Nanobody design against ribosomal protein eL31

The target is large ribosomal subunit protein eL31 from the TACK group, possibly a single domain of it: MAEERKIFLRLGRIVREKYPRRRRAAGEVRTIRRIVARIMKIDQEKVKIDPLLNEIIWSRGNNPPRRLRISVEYDEEEGLATVKPLFE

The starting nanobody, numbered sequentially like the target: DVQLVESGGGLVQAGGSLRVSCAASGRTDSVALYGWFRQAPGKEREFVAAIITEDGSTYYADSVKGRFTISRDSAKNTVYLQMNSLKPEDTAVYYCAAGLYVVYNEIPNSEFYNYWGQGTQVTVSS

Here is the predicted structure of the unmutated complex.
């Protein structure tokens, strides 16, 4: 069965220090992937960003959310982590 | 980077009270979670308490619940651990820790704290 982890991320400073304004939404996706891969101890290519989360990150152009709550579901058989927004 | 410096440790008699402090500096606006851990001689480091910076939610190990209170002064970037009704088994080096993200259900897991102080000794005599 898939393992689920609920995570709160403070991304504002990390993303804005590392990425110029025009690349911040893409940079935030990369940052989330890197953090989740580290938490789940898997390769970054095994981290899949759910389309809804991607939509939320891009919804205000290159002004992505500074704070996010996410749910990470890990499928042991596939070796994949799926990252979804957490609305709870 | 985040730097953490503990202070306020000392010698206290059983039943007494002591407040330890943790001064945070550096990139403190990136900290999602502060925690207190302790390590007694010959024992593994154990979780004591944590506070989430976003909403002030607090978490406690069962062994200290009702006796210890974690709090934070965001203006001073300082985290406190008020320890009441102290017992000899509370004797340990107390470490302040900071995490850049919160993994719910893993708050006591030291693996998810990115920065650590050098510790302050608390000794409770009988």
């Amino acid at each position: 069965m898939a393992e689920e982890r609920k995570i709160f991320l403070r991304l504002g400073r990390i993303v804005r220090e590392k990425y110029p304004r025009r690349r911040r939404a893409a940079g935030e996706v990369r940052t989330i992937r890197r953090i989740v891969a580290r938490i789940m101890k898997i390769d970054q290519e095994k981290v899949k960003i759910d389309p809804l989360l991607n939509e939320i990150i891009w919804s205000r152009g290159n002004n992505p959310p500074r704070r996010l709550r996410i749910s990470v579901e890990y499928d042991e058989e596939e070796g994949l982590a799926t990252v979804k927004p957490l609305f709870e | 980077d985040v730097q953490l410096v503990e202070s306020g440790g000392g010698l206290v008699q059983a039943g007494g009270s002591l407040r330890v402090s943790c001064a945070a500096s550096g990139r403190t606006d990136s900290v999602a979670l502060y925690g207190w851990f302790r390590q007694a001689p010959g024992k593994e480091r154990e979780f004591v308490a944590a506070i989430i910076t976003e909403d002030g939610s607090t978490y406690y190990a069962d062994s200290v619940k009702g006796r210890f209170t974690i709090s934070r002064d965001s203006a001073k970037n300082t985290v406190y651990l008020q320890m009441n009704s102290l017992k000899p088994e509370d004797t340990a080096v107390y470490y302040c820790a900071a995490g850049l993200y919160v993994v719910y259900n893993e708050i006591p897991n030291s693996e998810f704290y990115n920065y650590w102080g050098q510790g302050t000794q608390v000794t409770v005599s009988s």

All structures and binding changes described here are computational predictions, not experimental observations.

1. The first candidate changes S to D at position 30, Y to D at position 101 and E to Q at position 111. Predicted affinity is far lower, and no reliable binding geometry emerges. In CDR3, Y101 originally rests on target L9, I35 and I39, while E111 pairs with target K41. Putting a charge on that hydrophobic patch and neutralizing the salt bridge are both plausible costs. The starting design remains the incumbent.

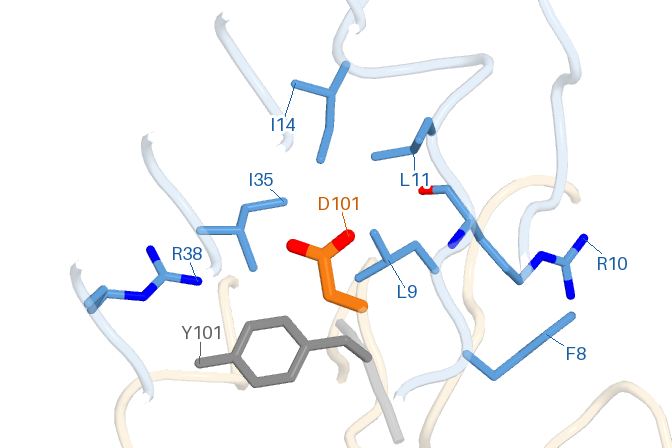
Y to D at position 101 near target L9, I14 and I35, with the old side chain gray, the new one orange and target residues blue. These views use one predicted model apiece and draw its polar contacts as dashes; the description keeps to bonds found in a majority of the models.

2. Next come S to I at position 30, G to S at position 99 and F to Y at position 112. This candidate underperforms badly in silico and cannot be placed with confidence. Isoleucine brings a hydrocarbon to a CDR1 site near target R10 and R13, and tyrosine adds a hydroxyl to a CDR3 ring that lay against target I39. G99 had no lasting contact, though its flexibility may matter.

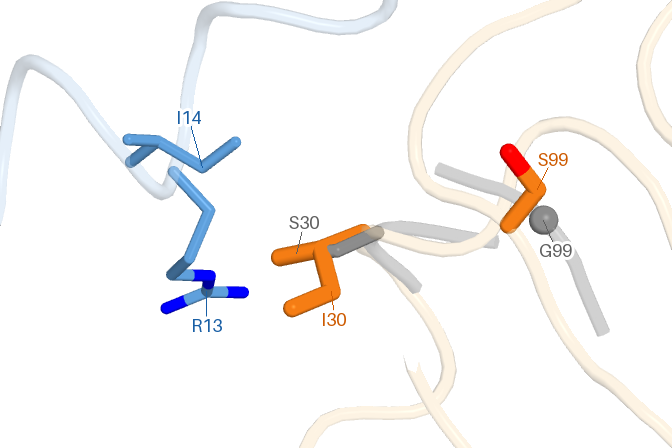
S to I at position 30 and G to S at position 99, with target R13 and I14.

3. The substitutions are T to V at position 53, E to I at position 54 and F to T at position 112. They are predicted to destabilize the complex severely, again leaving its geometry uncertain. In CDR2, T53 only grazes target R10, but E54 forms salt bridges with target R10 and R67, which isoleucine cannot make. Threonine also removes the ring that met target I39. The incumbent stays.

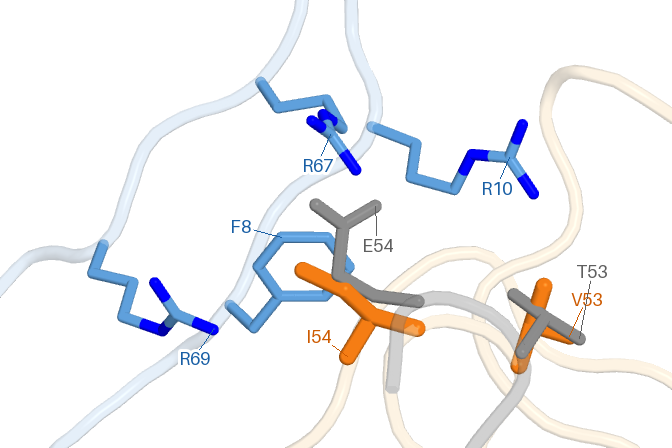
E to I at position 54 and T to V at position 53, with target F8, R10 and R67.

4. This candidate changes S to D at position 30, V to Y at position 31 and V to W at position 102. It outperforms the starting design in silico. D30 forms a salt bridge with target R13, which serine hardly reached, while Y31 stays peripheral. W102 keeps the backbone hydrogen bond to target F8 but loses valine's packing there. Binder L100 gains a backbone bond to target R10 and packs on target I14, although binder R27 loses its salt bridge to target E17. No single substitution can be credited, and all three enter the new incumbent.

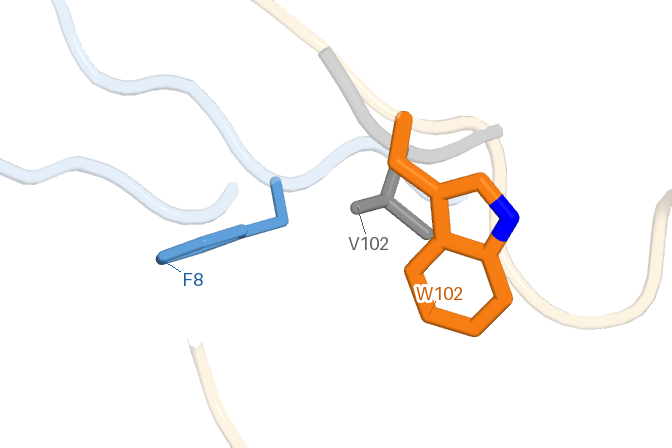
V to W at position 102, beside target F8.

5. With A to V at position 32, E to A at position 54 and W to I at position 102, predicted affinity is much lower. V32 in CDR1 meets target F8 and R10 as alanine did, and I102 adds packing on F8, but A54 loses touch with that ring. The lost contact or crowding at position 32 could be responsible. The incumbent is unchanged.

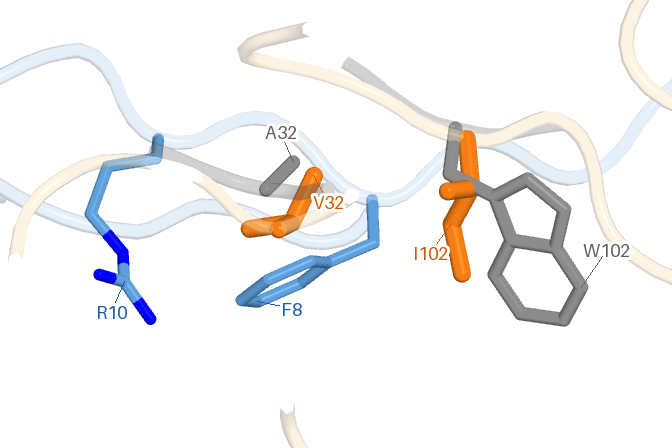
W to I at position 102 and A to V at position 32, with target F8 and R10.

6. CDR1 receives G to R at position 26, D to K at position 29 and Y to W at position 31. The combination is predicted to destabilize the complex. R26 gains a salt bridge to target E17 but also sits against the like-charged target R13. K29 preserves the backbone bond to target R10, and W31 remains marginal. Extra positive charge probably suits this arginine-rich surface poorly, and none of the three is kept.

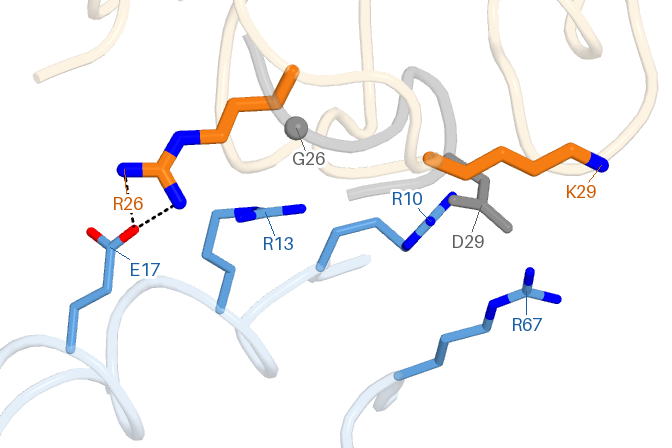
D to K at position 29 and G to R at position 26, with target R10, R13 and E17.

7. Here the substitutions are G to Q at position 26, E to Y at position 54 and Y to F at position 101. Predicted affinity is about the same. Q26 adds hydrogen bonds to target R13 and E17 without net benefit. Y54 lies on target F8 as glutamate did, and F101 retains tyrosine's contacts with target I7, I35 and I39, suggesting that the hydroxyl is dispensable. Candidate 4 remains the incumbent.

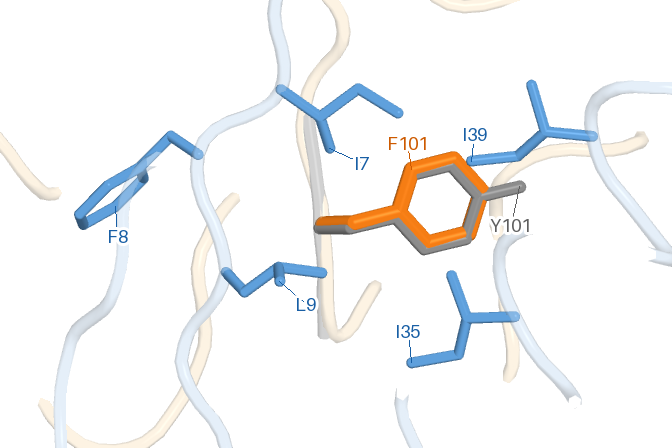
Y to F at position 101, with target I7, I35 and I39.

8. This candidate reverts D to S at position 30 and W to V at position 102, and changes F to Y at position 112. It underperforms in silico. V102 regains packing on target F8, and Y112 brushes target R5 where phenylalanine had no stable contact in the incumbent. S30 still touches target R13 but cannot form the salt bridge, a likely contributor to the decline.

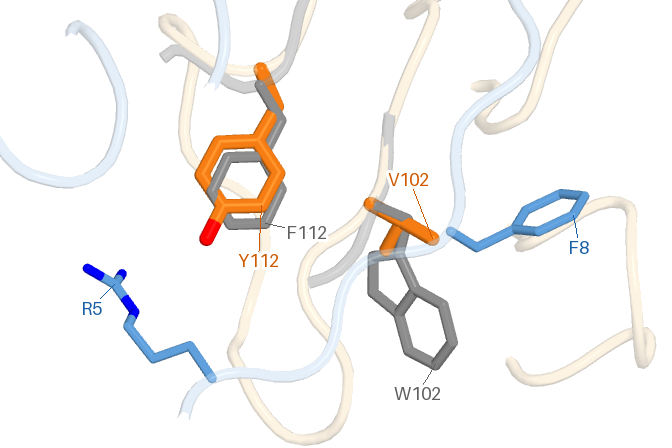
W to V at position 102 and F to Y at position 112, with target R5 and F8.

9. Changing Y to H at position 31, Y to F at position 101 and Y to H at position 115 leaves predicted stability essentially level. F101 again covers the same target isoleucines. Y31 and Y115, the latter in CDR3, only skim the target, so histidine has little to lose at either site. The incumbent holds.

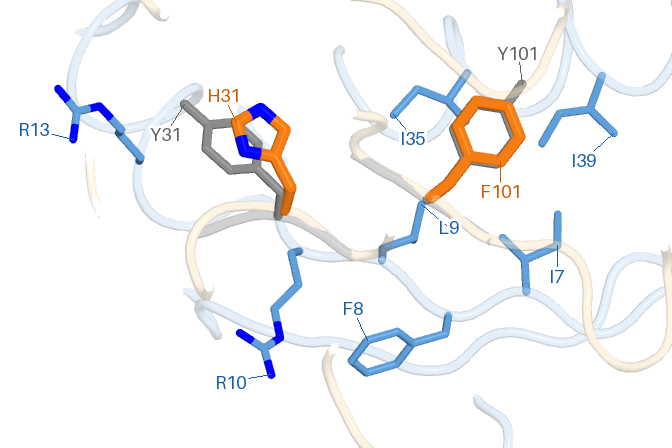
Y to F at position 101 and Y to H at position 31, with target I7, R10, I35 and I39.

10. The candidate combines E to K at position 54, Y to F at position 101 and Y to I at position 115. Predicted affinity is lower. F101 keeps its packing, and I115 gives up only a faint contact with target I14. K54 still meets target F8 but brings a positive charge close to target R69. Since F101 appears in two neutral candidates, this repulsion is the more likely explanation.

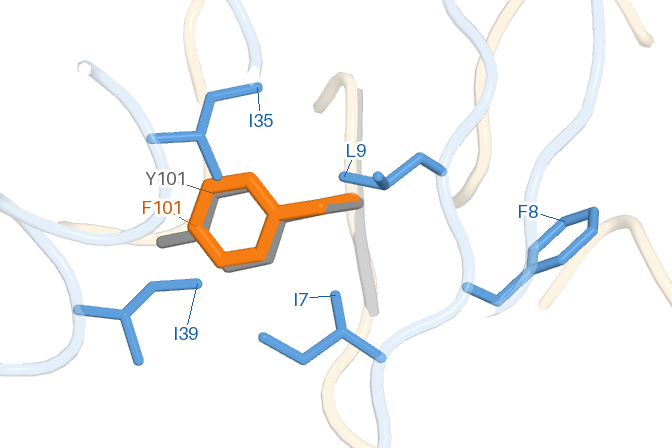
Y to F at position 101, shown with target I7, L9, I35 and I39.

11. The substitutions D to E at position 30, Y to H at position 101 and E to D at position 106 are predicted to destabilize the complex strongly. E30 touches target R13 without aspartate's salt bridge. The smaller, more polar H101 keeps target I35 and I39 but loses I7. In CDR3, D106 gives up the salt bridge to target R5, perhaps because it is too short. All three weaken a contact, so the cost cannot be apportioned.

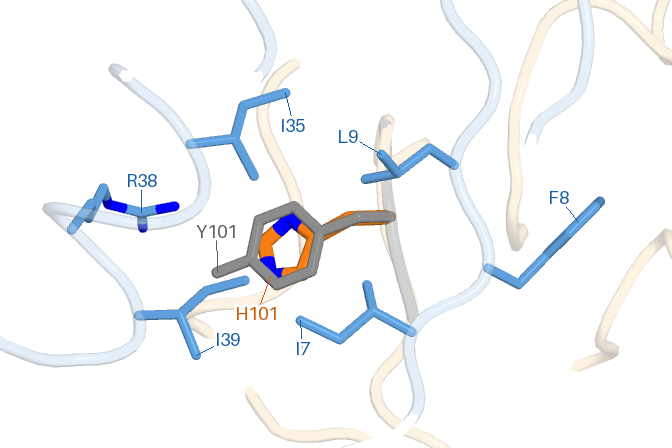
Y to H at position 101, with target I7, I35 and I39.

12. Next are D to S at position 29, A to L at position 32 and W to V at position 102. The candidate falls far below the incumbent in silico. Positions 29 and 102 keep their backbone bonds. L32 reaches target L9 as well as F8 and R10, while binder Y101 and Y104 both lose target I7. As in candidate 5, extra bulk at position 32 may disturb the fit against the target strand.

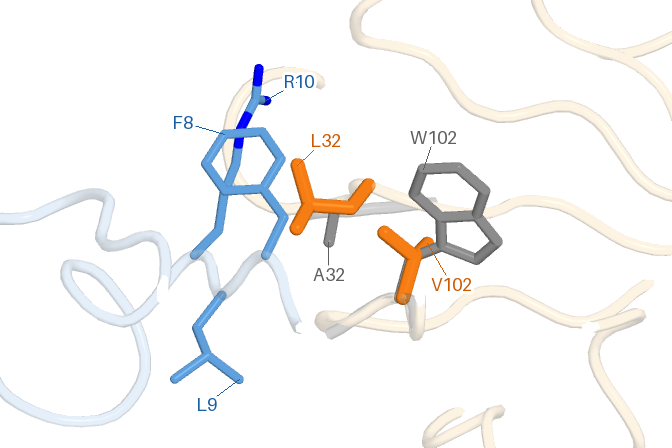
A to L at position 32 and W to V at position 102, with target F8, L9 and R10.

13. With D to S at position 30, W to V at position 102 and E to D at position 111, predicted affinity drops. The two reversions behave as in candidate 8, restoring packing on target F8 and removing the salt bridge to target R13. The shorter D111 also scarcely reaches target K41. The lost charge pairs probably outweigh the packing, and candidate 4 stays in place.

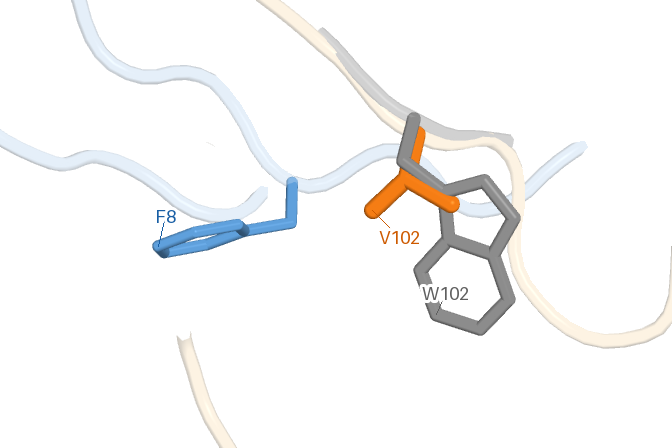
W to V at position 102, next to target F8.

14. This candidate changes D to N at position 29, D to E at position 30 and W to F at position 102. It performs on a par with the incumbent in silico. N29 and F102 preserve the backbone bonds to target R10 and F8. E30 trades the salt bridge with target R13 for a hydrogen bond to that residue's backbone, which may be a roughly even exchange. Nothing is carried forward.

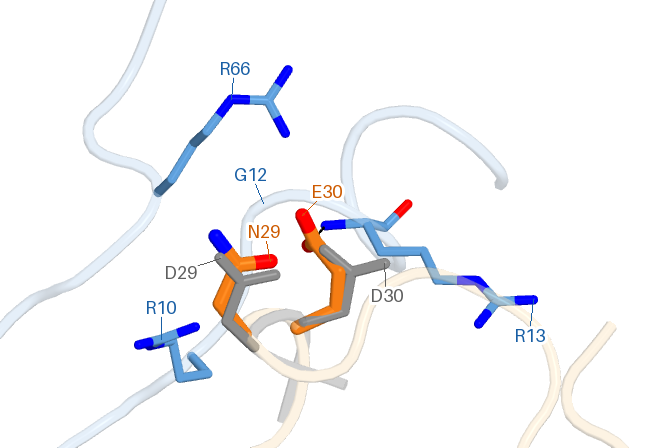
D to E at position 30 and D to N at position 29, with target R10, R13 and R66.

15. The substitutions are D to E at position 30, E to D at position 54 and W to V at position 102. Together they are predicted to stabilize the complex. E30 leaves the R13 salt bridge, bonds to the backbone of target R13 and pairs with R66 in a target loop. D54 keeps the contact with target F8, and V102 packs on that ring again. Binder F112 returns to target I39, and Y101 shifts from target I7 to L9. The gain belongs to the combination, which becomes the incumbent and retains Y31.

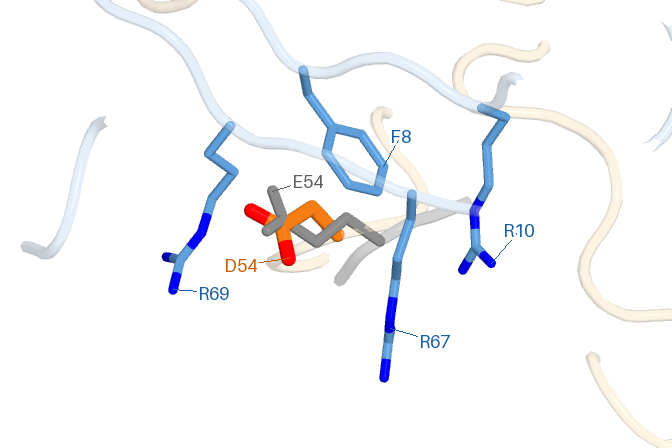
E to D at position 54, with target F8, R10, R67 and R69.

16. The next candidate carries D to E at position 29, A to G at position 32 and Y to F at position 115. Predicted affinity is far lower, with no dependable model of the complex. Glycine removes the methyl group that sat against target F8 and R10 and may loosen CDR1. The longer E29 could also unsettle the backbone bond to target R10, whereas Y115 was only marginally involved.

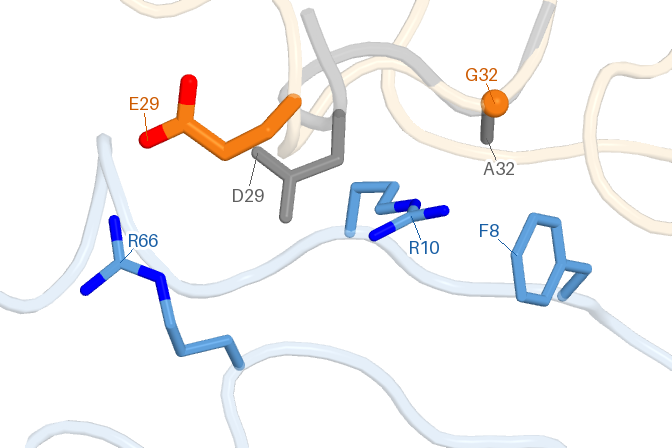
D to E at position 29 and A to G at position 32, with target F8, R10 and R66, the variant laid onto the earlier design's pose.

17. Changing T to I at position 53, V to R at position 102 and Y to F at position 104 is predicted to destabilize the complex greatly. I53 stays peripheral, R102 keeps valine's contacts with target F8, and F104 keeps tyrosine's with target K6, I7 and F8. However, binder V103 and F112 both lose target I39. Arginine may be unwelcome near this basic surface, but the local contacts do not explain so large a decline.

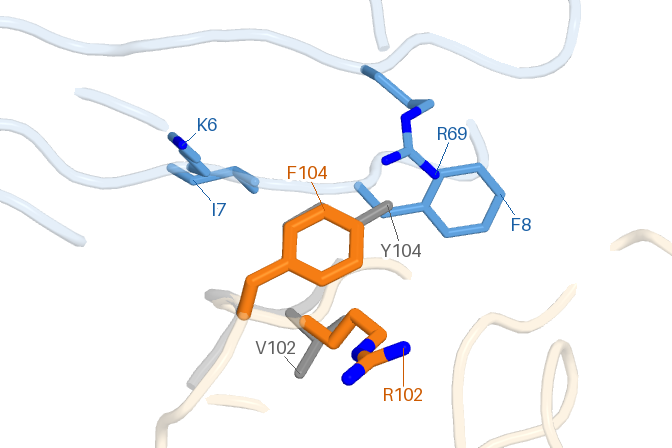
Y to F at position 104 and V to R at position 102, with target K6, I7, F8 and R69.

18. This candidate has D to G at position 29, E to D at position 111 and F to I at position 112. It underperforms by a wide margin in silico. G29 loses the backbone bond to target R10, D111 the salt bridge to target K41, and I112 the packing on target I39. A recovered salt bridge between binder R27 and target E17 apparently cannot compensate, and the incumbent stays.

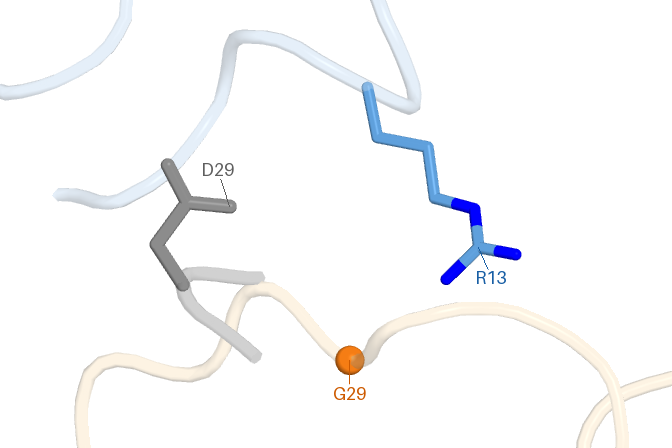
D to G at position 29 near target R13, with the old binder laid onto the new pose.

19. With D to M at position 54, V to H at position 102 and E to K at position 111, predicted affinity is much lower. M54 still meets target F8, while H102 retains only its backbone bond there. K111 replaces the partner of target K41 with a like charge and loses contact, and binder F112 comes off target I39. These losses seem to outweigh new CDR1 hydrogen bonds to target R13.

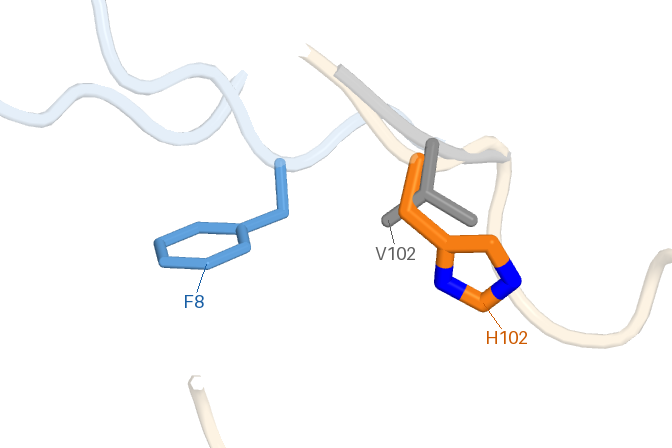
V to H at position 102, beside target F8.

Candidate 15 is the best design overall, with a confidently modelled interface and higher predicted affinity than the start. Its net substitutions are S to E at position 30, V to Y at position 31 and E to D at position 54.

Final sequence: DVQLVESGGGLVQAGGSLRVSCAASGRTDEYALYGWFRQAPGKEREFVAAIITDDGSTYYADSVKGRFTISRDSAKNTVYLQMNSLKPEDTAVYYCAAGLYVVYNEIPNSEFYNYWGQGTQVTVSS

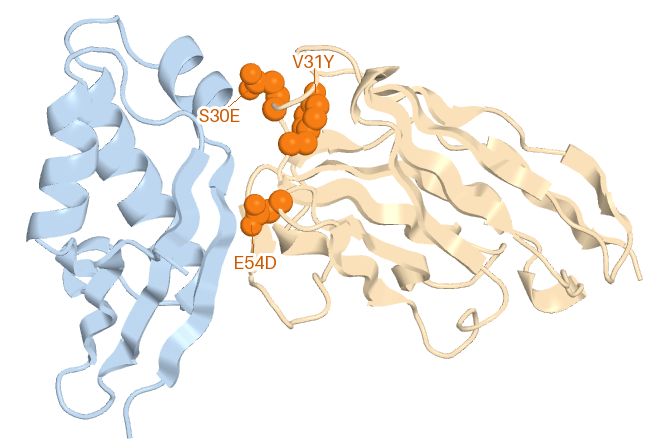
The final complex, with the target pale blue, the binder pale orange and side chains that differ from the start as orange spheres.

The predictions favor a binder whose CDR3 runs along the target strand, with the backbones of L100, V102 and Y104 bonded to target R10, F8 and K6. Position 101 is best served by tyrosine or phenylalanine against target I35 and I39, supported by binder V103 and F112. Position 102 accommodates valine, tryptophan or phenylalanine, and alanine is the preferred size at position 32, against target F8 and R10.

Around this core, the predictions favor acidic side chains facing the target's basic ones: an acid at position 30 for R13 or R66, and full-length glutamates at positions 106 and 111 for R5 and K41. Aspartate or asparagine suits position 29, aspartate at position 54 is part of the best combination, and positions 31 and 115 appear more permissive. Features to avoid are added positive charge, polar replacements at position 101, resizing position 32, shortening the CDR3 glutamates and replacing F112. Because every candidate combines substitutions, these preferences are inferences from patterns across the predictions.